Biochemist: The target is an HTH dtxR-type domain-containing protein from unclassified Lachnospiraceae, possibly just one domain of it. The binder is an antibody Fv.

Target sequence: MKKKKSVEDYLKTVYILSKNKDVHGADIARAIGVSRPTVCVSLKALEEEGYILMDDAREVHLTEKGLQIAEETYERHNTLC

Starting Fv: VH: DVQLQESGPSLVKPSQTLSLTCSVTGDSIKRGGASWIRKFPGNRLEYMGYVTSKGAQYYNPSLKSRISITRDTSKNQYYLDLNSVTTEDTATYYCANQGFRYWGQGTLVTVSA VL: DIVLTQSPATLSVTPGNSVSLSCRASQSIDNFFHWYQQKSHESPRLLIKAASTLLSGIPSRFSGSGSGTDFTLSINSVETEDFGMYFCQQIQKFPSTFGGGTKLEIK

Co-folded model of the target and the binder:
Amino acid sequence: MKKKKSVEDYLKTVYILSKNKDVHGADIARAIGVSRPTVCVSLKALEEEGYILMDDAREVHLTEKGLQIAEETYERHNTLC
Amino acid sequence: DVQLQESGPSLVKPSQTLSLTCSVTGDSIKRGGASWIRKFPGNRLEYMGYVTSKGAQYYNPSLKSRISITRDTSKNQYYLDLNSVTTEDTATYYCANQGFRYWGQGTLVTVSA
Amino acid sequence: DIVLTQSPATLSVTPGNSVSLSCRASQSIDNFFHWYQQKSHESPRLLIKAASTLLSGIPSRFSGSGSGTDFTLSINSVETEDFGMYFCQQIQKFPSTFGGGTKLEIK
């Protein structure tokens, strides 16, 4: 799995979406503009690396590790603007 | 300004359940999870577990059969239950959220016969 | 569990001098690493996240460096309010773990 840009994009997306709703793969696919099968593969890899957890309802949650990346990415984009 | 405050009994007898509440003001707990951490006498910190903003639970394996971390969004509170306590569970208990930016003041729980 | 070893256990310093505190991980944790200060009768205070990112409101005399297994907290020109305990934390692998602490005390 690509560790830098793709990981950052997914985790930032989960972070932003989680502020307003339960986050599922379909929500991420719509937000990023990629197919649901692509998102499924990426989420599985993110979970294996410890960035996210998926519960029995297939909702996506950031771990503390995932949150660190998501916040850094979010803050970097807001600061550079 | 986000504030967390732990509350509950300061003395618990062995074999009982330790039950603590973390009350949050200044933000809604619907948007984020929280962790429980304890500090033993002698300055050893232990991460106990985490509950997500939607109630999913993740526990330190050392405590897995004894621990429950829950929340009530209508009361804006997190809860810690630790079953079958011993004197080795004597510690100061903290709740923390938002990537460990905000911590409660801590509450000392002594387990003694 | 990933073991974090902090050294020294106690560090005595005269205000105005600079110090470095060490934390070593039993395996690579990249930069999934935080530093905390804890003064007597207070809760831990997050100083530095992600090994080197200073939290808002933390004085610029604090800095963090390292990645992988060896991490350093540096304090340039220690002030009297800096005395207390310092803890490191890894968040690379669940469960998160903490180091045993370094006590920074007046010489």

Where is the site?

Structural biologist: It spans a target helix carrying E64, K65, L67, Q68 and E71, strand residues L53, E59 and H61, and a loop around D22. All structures and outcomes here are computed from modeled complexes, not measured. Numbering is sequential along each chain, and I call antibody residues heavy or light.

Biochemist: What does light F94L do?

Structural biologist: It scores about level with the starting design, which remains the incumbent. Neither side chain at this CDR-L3 position holds a steady target contact. Heavy Y58 loses its packing on target L53, at no evident cost.

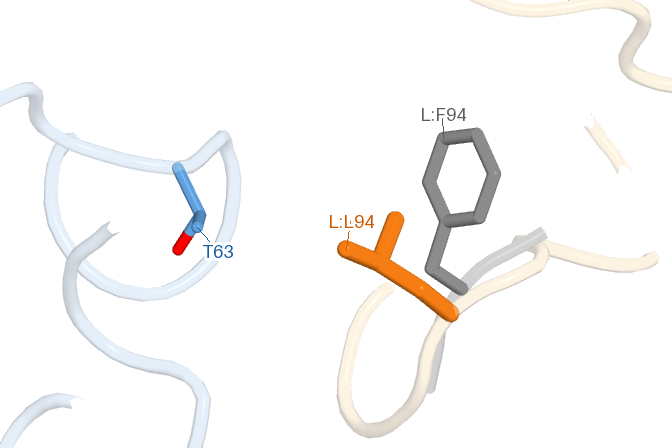
Light F94L near target T63, with the old side chain gray, the new one orange and target residues blue. Only one of the repeated predictions is pictured each time, with dashes for its possible hydrogen bonds; the text goes by what most predictions agree on, which may be fewer bonds.

Biochemist: And heavy G99Q, in CDR-H3?

Structural biologist: Predicted affinity is essentially unchanged, so the incumbent stays. Glycine only grazes target E64 and L67, whereas glutamine lies against L67 and E71 and hydrogen-bonds to E71. Heavy Y47 and Q98 also gain hydrogen bonds, but heavy R101 loses its salt bridge to E71, perhaps offsetting the gains.

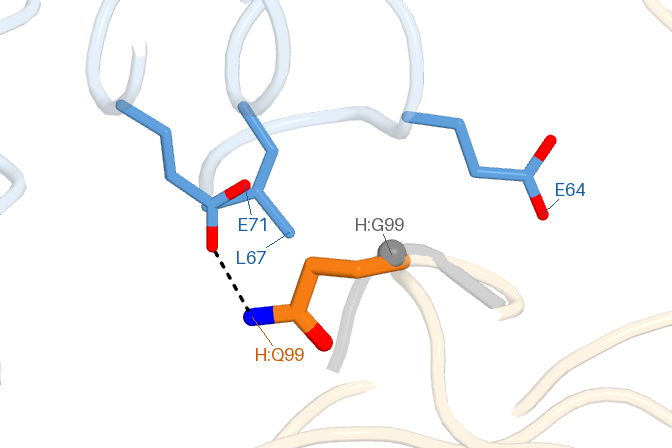
Heavy G99Q with target E64, L67 and E71.

Biochemist: What about light Q92D?

Structural biologist: It is expected to be a stronger binder and becomes the incumbent. In CDR-L3, a hydrogen bond to target K65 becomes a salt bridge. Pairing opposite charges apparently outweighs having positive light K93 now close to that same lysine.

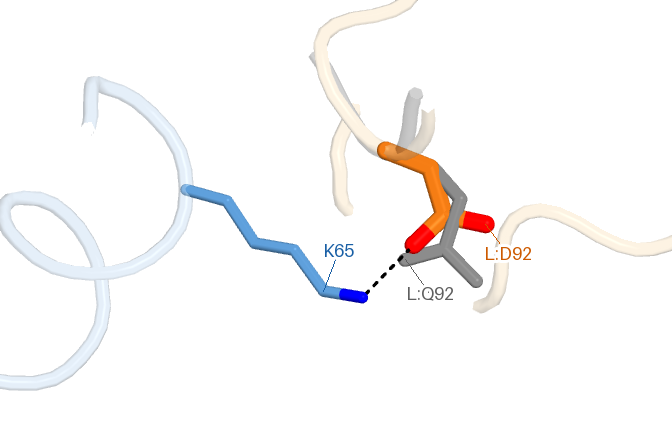
Light Q92D with target K65.

Biochemist: How does heavy T52I fare?

Structural biologist: Predicted affinity is higher, and the mutation is carried forward. Threonine in CDR-H2 rests on target H61, while isoleucine reaches L53 too, so a larger nonpolar side chain seems to suit this strand surface. Heavy R31 also settles against target K21, and heavy K54 leaves H61.

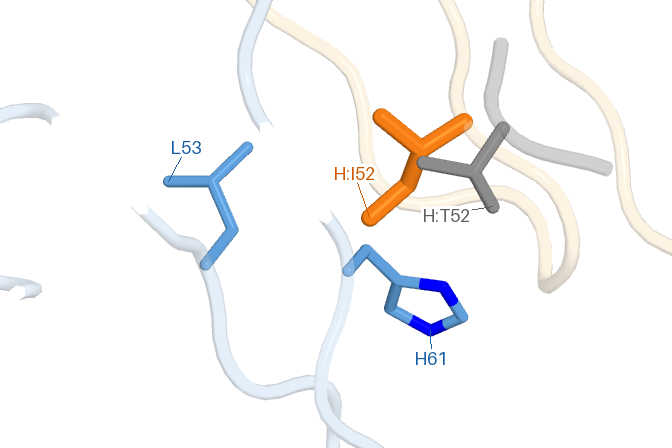
Heavy T52I with target L53 and H61.

Biochemist: What about heavy G32E together with light S96T?

Structural biologist: The pair is superior by the score, and both mutations enter the incumbent. Neither position, in CDR-H1 and CDR-L3 respectively, has a steady target contact before or after. Heavy Q98, though, gains a hydrogen bond to the backbone of target L62 and packs against L67. The effect may be indirect, and neither mutation can be credited alone.

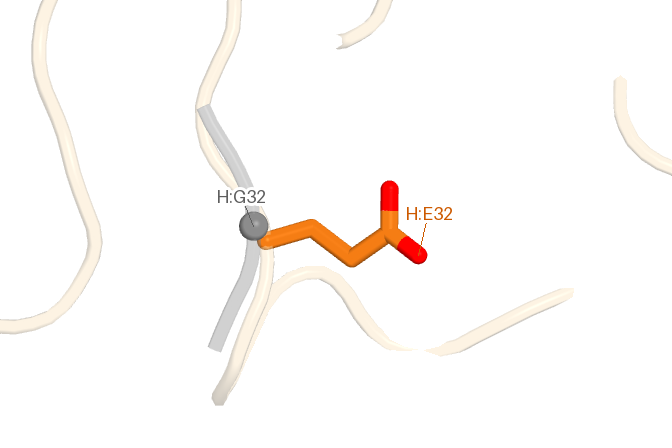
Heavy G32E, with no target residue near enough to draw.

Biochemist: And heavy I52G with heavy K54Q?

Structural biologist: Predicted affinity is far lower. Glycine gives up the isoleucine's contact with target H61. Glutamine still touches E59, but offers D22 a neutral hydrogen bond in place of lysine's salt bridge. Either CDR-H2 loss could matter.

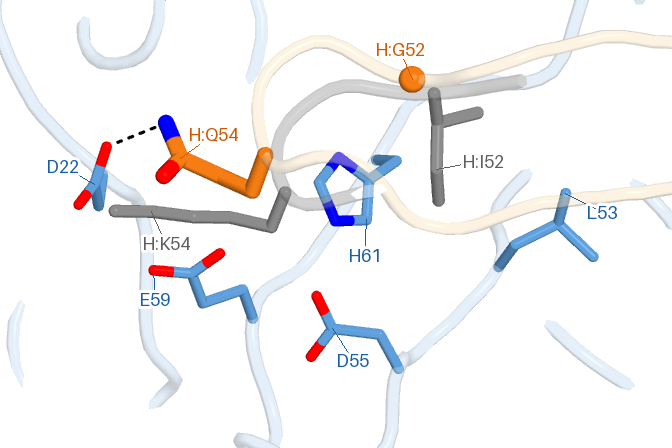
Heavy I52G and K54Q with target D22, L53, D55, E59 and H61.

Biochemist: What happens with heavy F100Y plus light D92K?

Structural biologist: This variant scores far below the incumbent. Tyrosine in CDR-H3 lies against target E64 as phenylalanine does, but lysine scarcely reaches target K65, and the salt bridge is gone. Heavy R31 also loses a hydrogen bond to the backbone of target N20. I suspect the charge reversal, though the tyrosine may contribute.

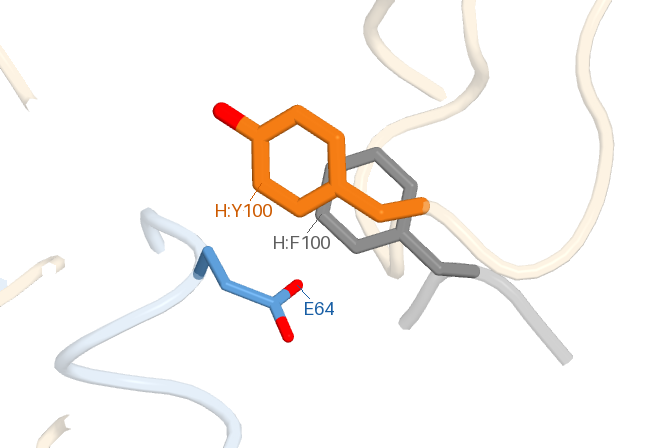
Heavy F100Y with target E64.

Biochemist: What about light D92L?

Structural biologist: A weaker binder is expected. Leucine packs against target K65 but cannot pair with its charge. Light K93 is no longer close to K65, yet that relief does not compensate, which suggests the salt bridge is what counts.

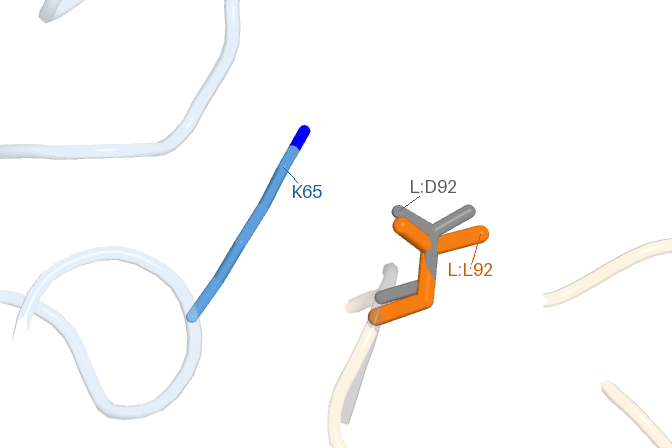
Light D92L with target K65.

Biochemist: How about heavy S53Y with heavy F100S?

Structural biologist: That combination is inferior by the score. In CDR-H2, tyrosine trades serine's hydrogen bond to target H61 for packing there and a hydrogen bond to D22. Heavy R31 shifts its hydrogen bond from the target backbone at N20 to K21. Serine at heavy 100 loses the ring's contact with E64, a plausible cost that this pair cannot isolate.

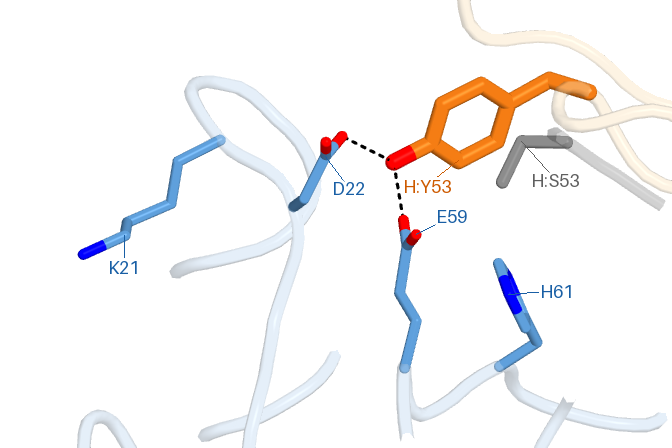
Heavy S53Y with target K21, D22, E59 and H61.

Biochemist: And heavy F100V?

Structural biologist: Predicted affinity is lower. Valine hardly reaches target E64, where phenylalanine packs. Heavy G99 also loses the backbone hydrogen bond it makes to E64 in the incumbent, and heavy Q98 comes off L67. The ring may help seat the whole loop.

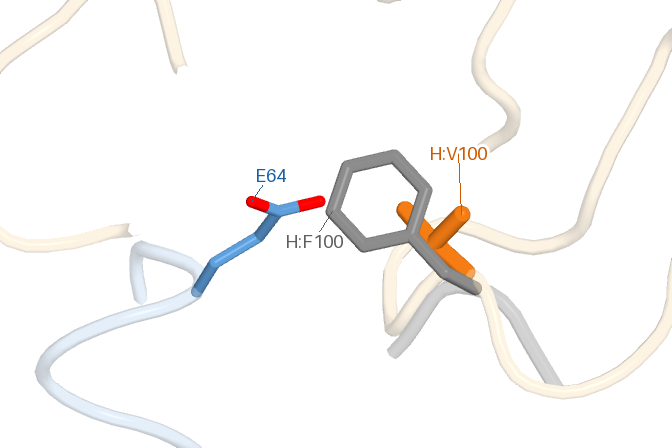
Heavy F100V with target E64.

Biochemist: What does heavy Y50I do?

Structural biologist: It scores about the same, leaving the incumbent in place. Tyrosine in CDR-H2 leans on target L53, whereas isoleucine has no lasting contact, and heavy Q98 again leaves L67. Those contacts appear dispensable here.

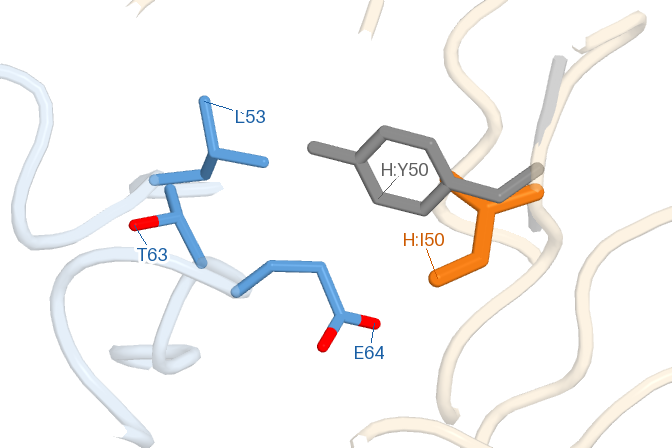
Heavy Y50I with target L53, T63 and E64.

Biochemist: What about heavy G99N?

Structural biologist: This is expected to be a weaker binder. Asparagine touches target L67 and hydrogen-bonds to E71, and heavy Y47 gains a hydrogen bond to E64. But glycine's backbone hydrogen bond to E64 disappears, and the additions seem not to repay it.

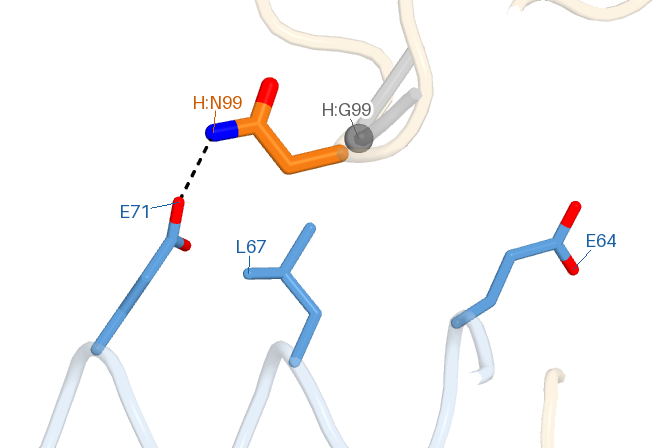
Heavy G99N with target E64, L67 and E71.

Biochemist: And heavy G99S with light K49Y?

Structural biologist: Together they score below the incumbent. Serine loses that backbone bond and only brushes target L67 and E71, although heavy Y47 again bonds to E64. At light 49, in the framework, tyrosine packs against Q68 and E72 but forfeits lysine's salt bridge to E71. Either loss could be responsible.

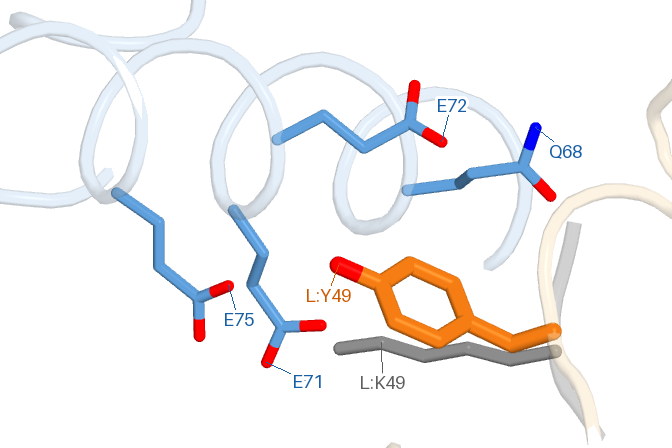
Light K49Y with target Q68, E71, E72 and E75.

Biochemist: How does heavy K54Y with heavy Q98V compare?

Structural biologist: It is expected to be a much weaker binder. Tyrosine abandons the salt bridge to target D22 and the contact with E59, merely skimming D55. Valine in CDR-H3 touches E64, but leaves L67 and cannot replace glutamine's hydrogen bond to the L62 backbone. Two polar anchors go at once, so their shares are unclear.

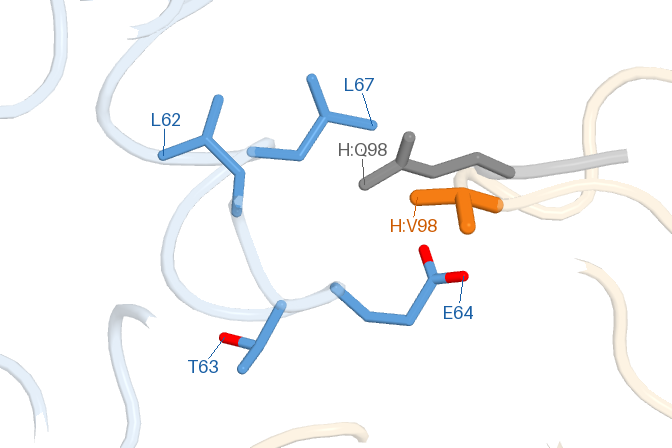
Heavy Q98V with target L62, T63, E64 and L67.

Biochemist: What about heavy S53K with light N31S?

Structural biologist: Predicted affinity holds roughly steady, and the incumbent stays. Lysine exchanges the hydrogen bond to target H61 for packing there and a salt bridge to E59. In CDR-L1, serine keeps the backbone hydrogen bond to target Q68 but lacks asparagine's side-chain one. Heavy R31 gains a bond to the K21 backbone. The changes may cancel, or each may matter little.

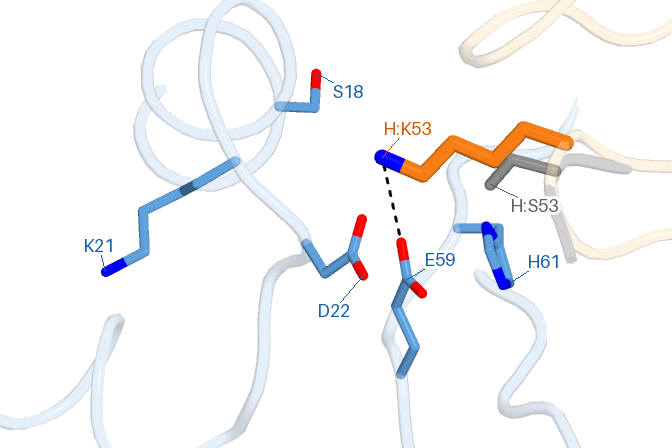
Heavy S53K with target S18, K21, D22, E59 and H61.

Biochemist: What does heavy G99Q do in the present incumbent?

Structural biologist: Here it is inferior by the score. Glutamine touches target L67, without bonding to E71, and the backbone hydrogen bond to E64 is lost. The starting design has no such bond to lose, which may explain why the same mutation is neutral there.

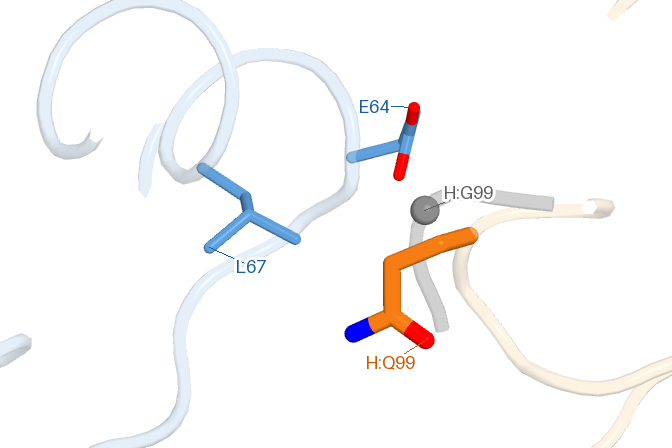
Heavy G99Q with target E64 and L67.

Biochemist: And heavy G99S alone?

Structural biologist: Predicted affinity is lower. Serine makes only a glancing contact with target L67 and also loses the bond to E64. Even a small side chain seems to disturb the backbone arrangement that glycine allows in this incumbent.

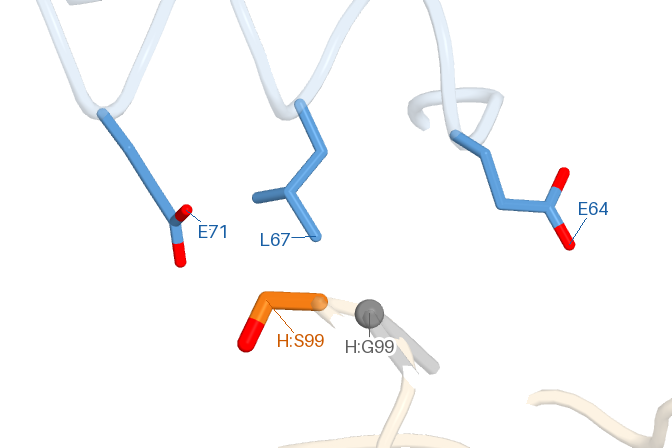
Heavy G99S with target E64, L67 and E71.

Biochemist: What about heavy S53G?

Structural biologist: It scores on a par with the incumbent, which is retained. Glycine loses the hydrogen bond to target H61 and barely meets H61 or D55. Neighboring heavy K54 gains a salt bridge to E59, possibly making up the difference.

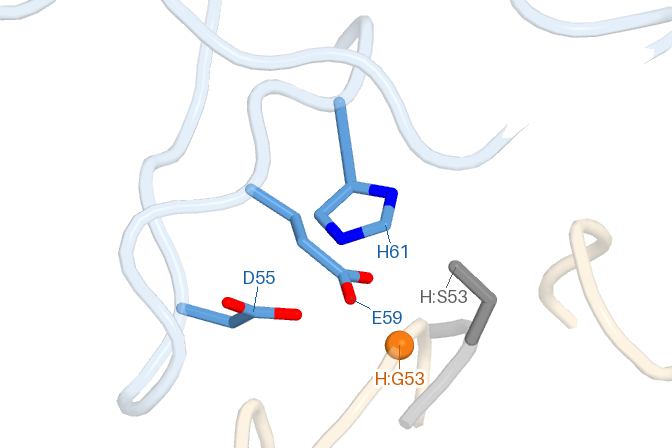
Heavy S53G with target D55, E59 and H61.

Biochemist: Which design is best overall?

Structural biologist: The one carrying heavy G32E and T52I with light Q92D and S96T. It scores far above the start, and its interface is predicted with confidence.

Final Fv: VH: DVQLQESGPSLVKPSQTLSLTCSVTGDSIKREGASWIRKFPGNRLEYMGYVISKGAQYYNPSLKSRISITRDTSKNQYYLDLNSVTTEDTATYYCANQGFRYWGQGTLVTVSA VL: DIVLTQSPATLSVTPGNSVSLSCRASQSIDNFFHWYQQKSHESPRLLIKAASTLLSGIPSRFSGSGSGTDFTLSINSVETEDFGMYFCQQIDKFPTTFGGGTKLEIK

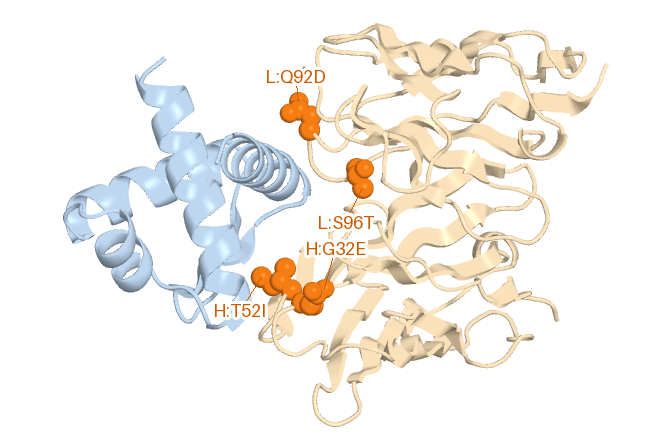
The final complex, with the target pale blue, the binder pale orange and side chains that differ from the start as orange spheres.

Biochemist: So what does this target want from a binder?

Structural biologist: The predictions favor an acidic side chain at light 92 facing target K65, and a sizable nonpolar one at heavy 52 over H61. Around target E64, they favor phenylalanine at heavy 100 and, once its backbone bond forms, glycine at heavy 99.

They also support keeping lysines at heavy 54 and light 49, opposite target D22 and E71, and glutamine at heavy 98 for the L62 backbone, though these change only in paired mutations. Light N31, F32, A50 and I91 surround target Q68, with their individual worth unresolved. Heavy 50, heavy 53 and light 94 look more tolerant.

The models argue against removing the negative charge facing K65, shrinking heavy 100, or adding a side chain at heavy 99 at the expense of its backbone bond to E64.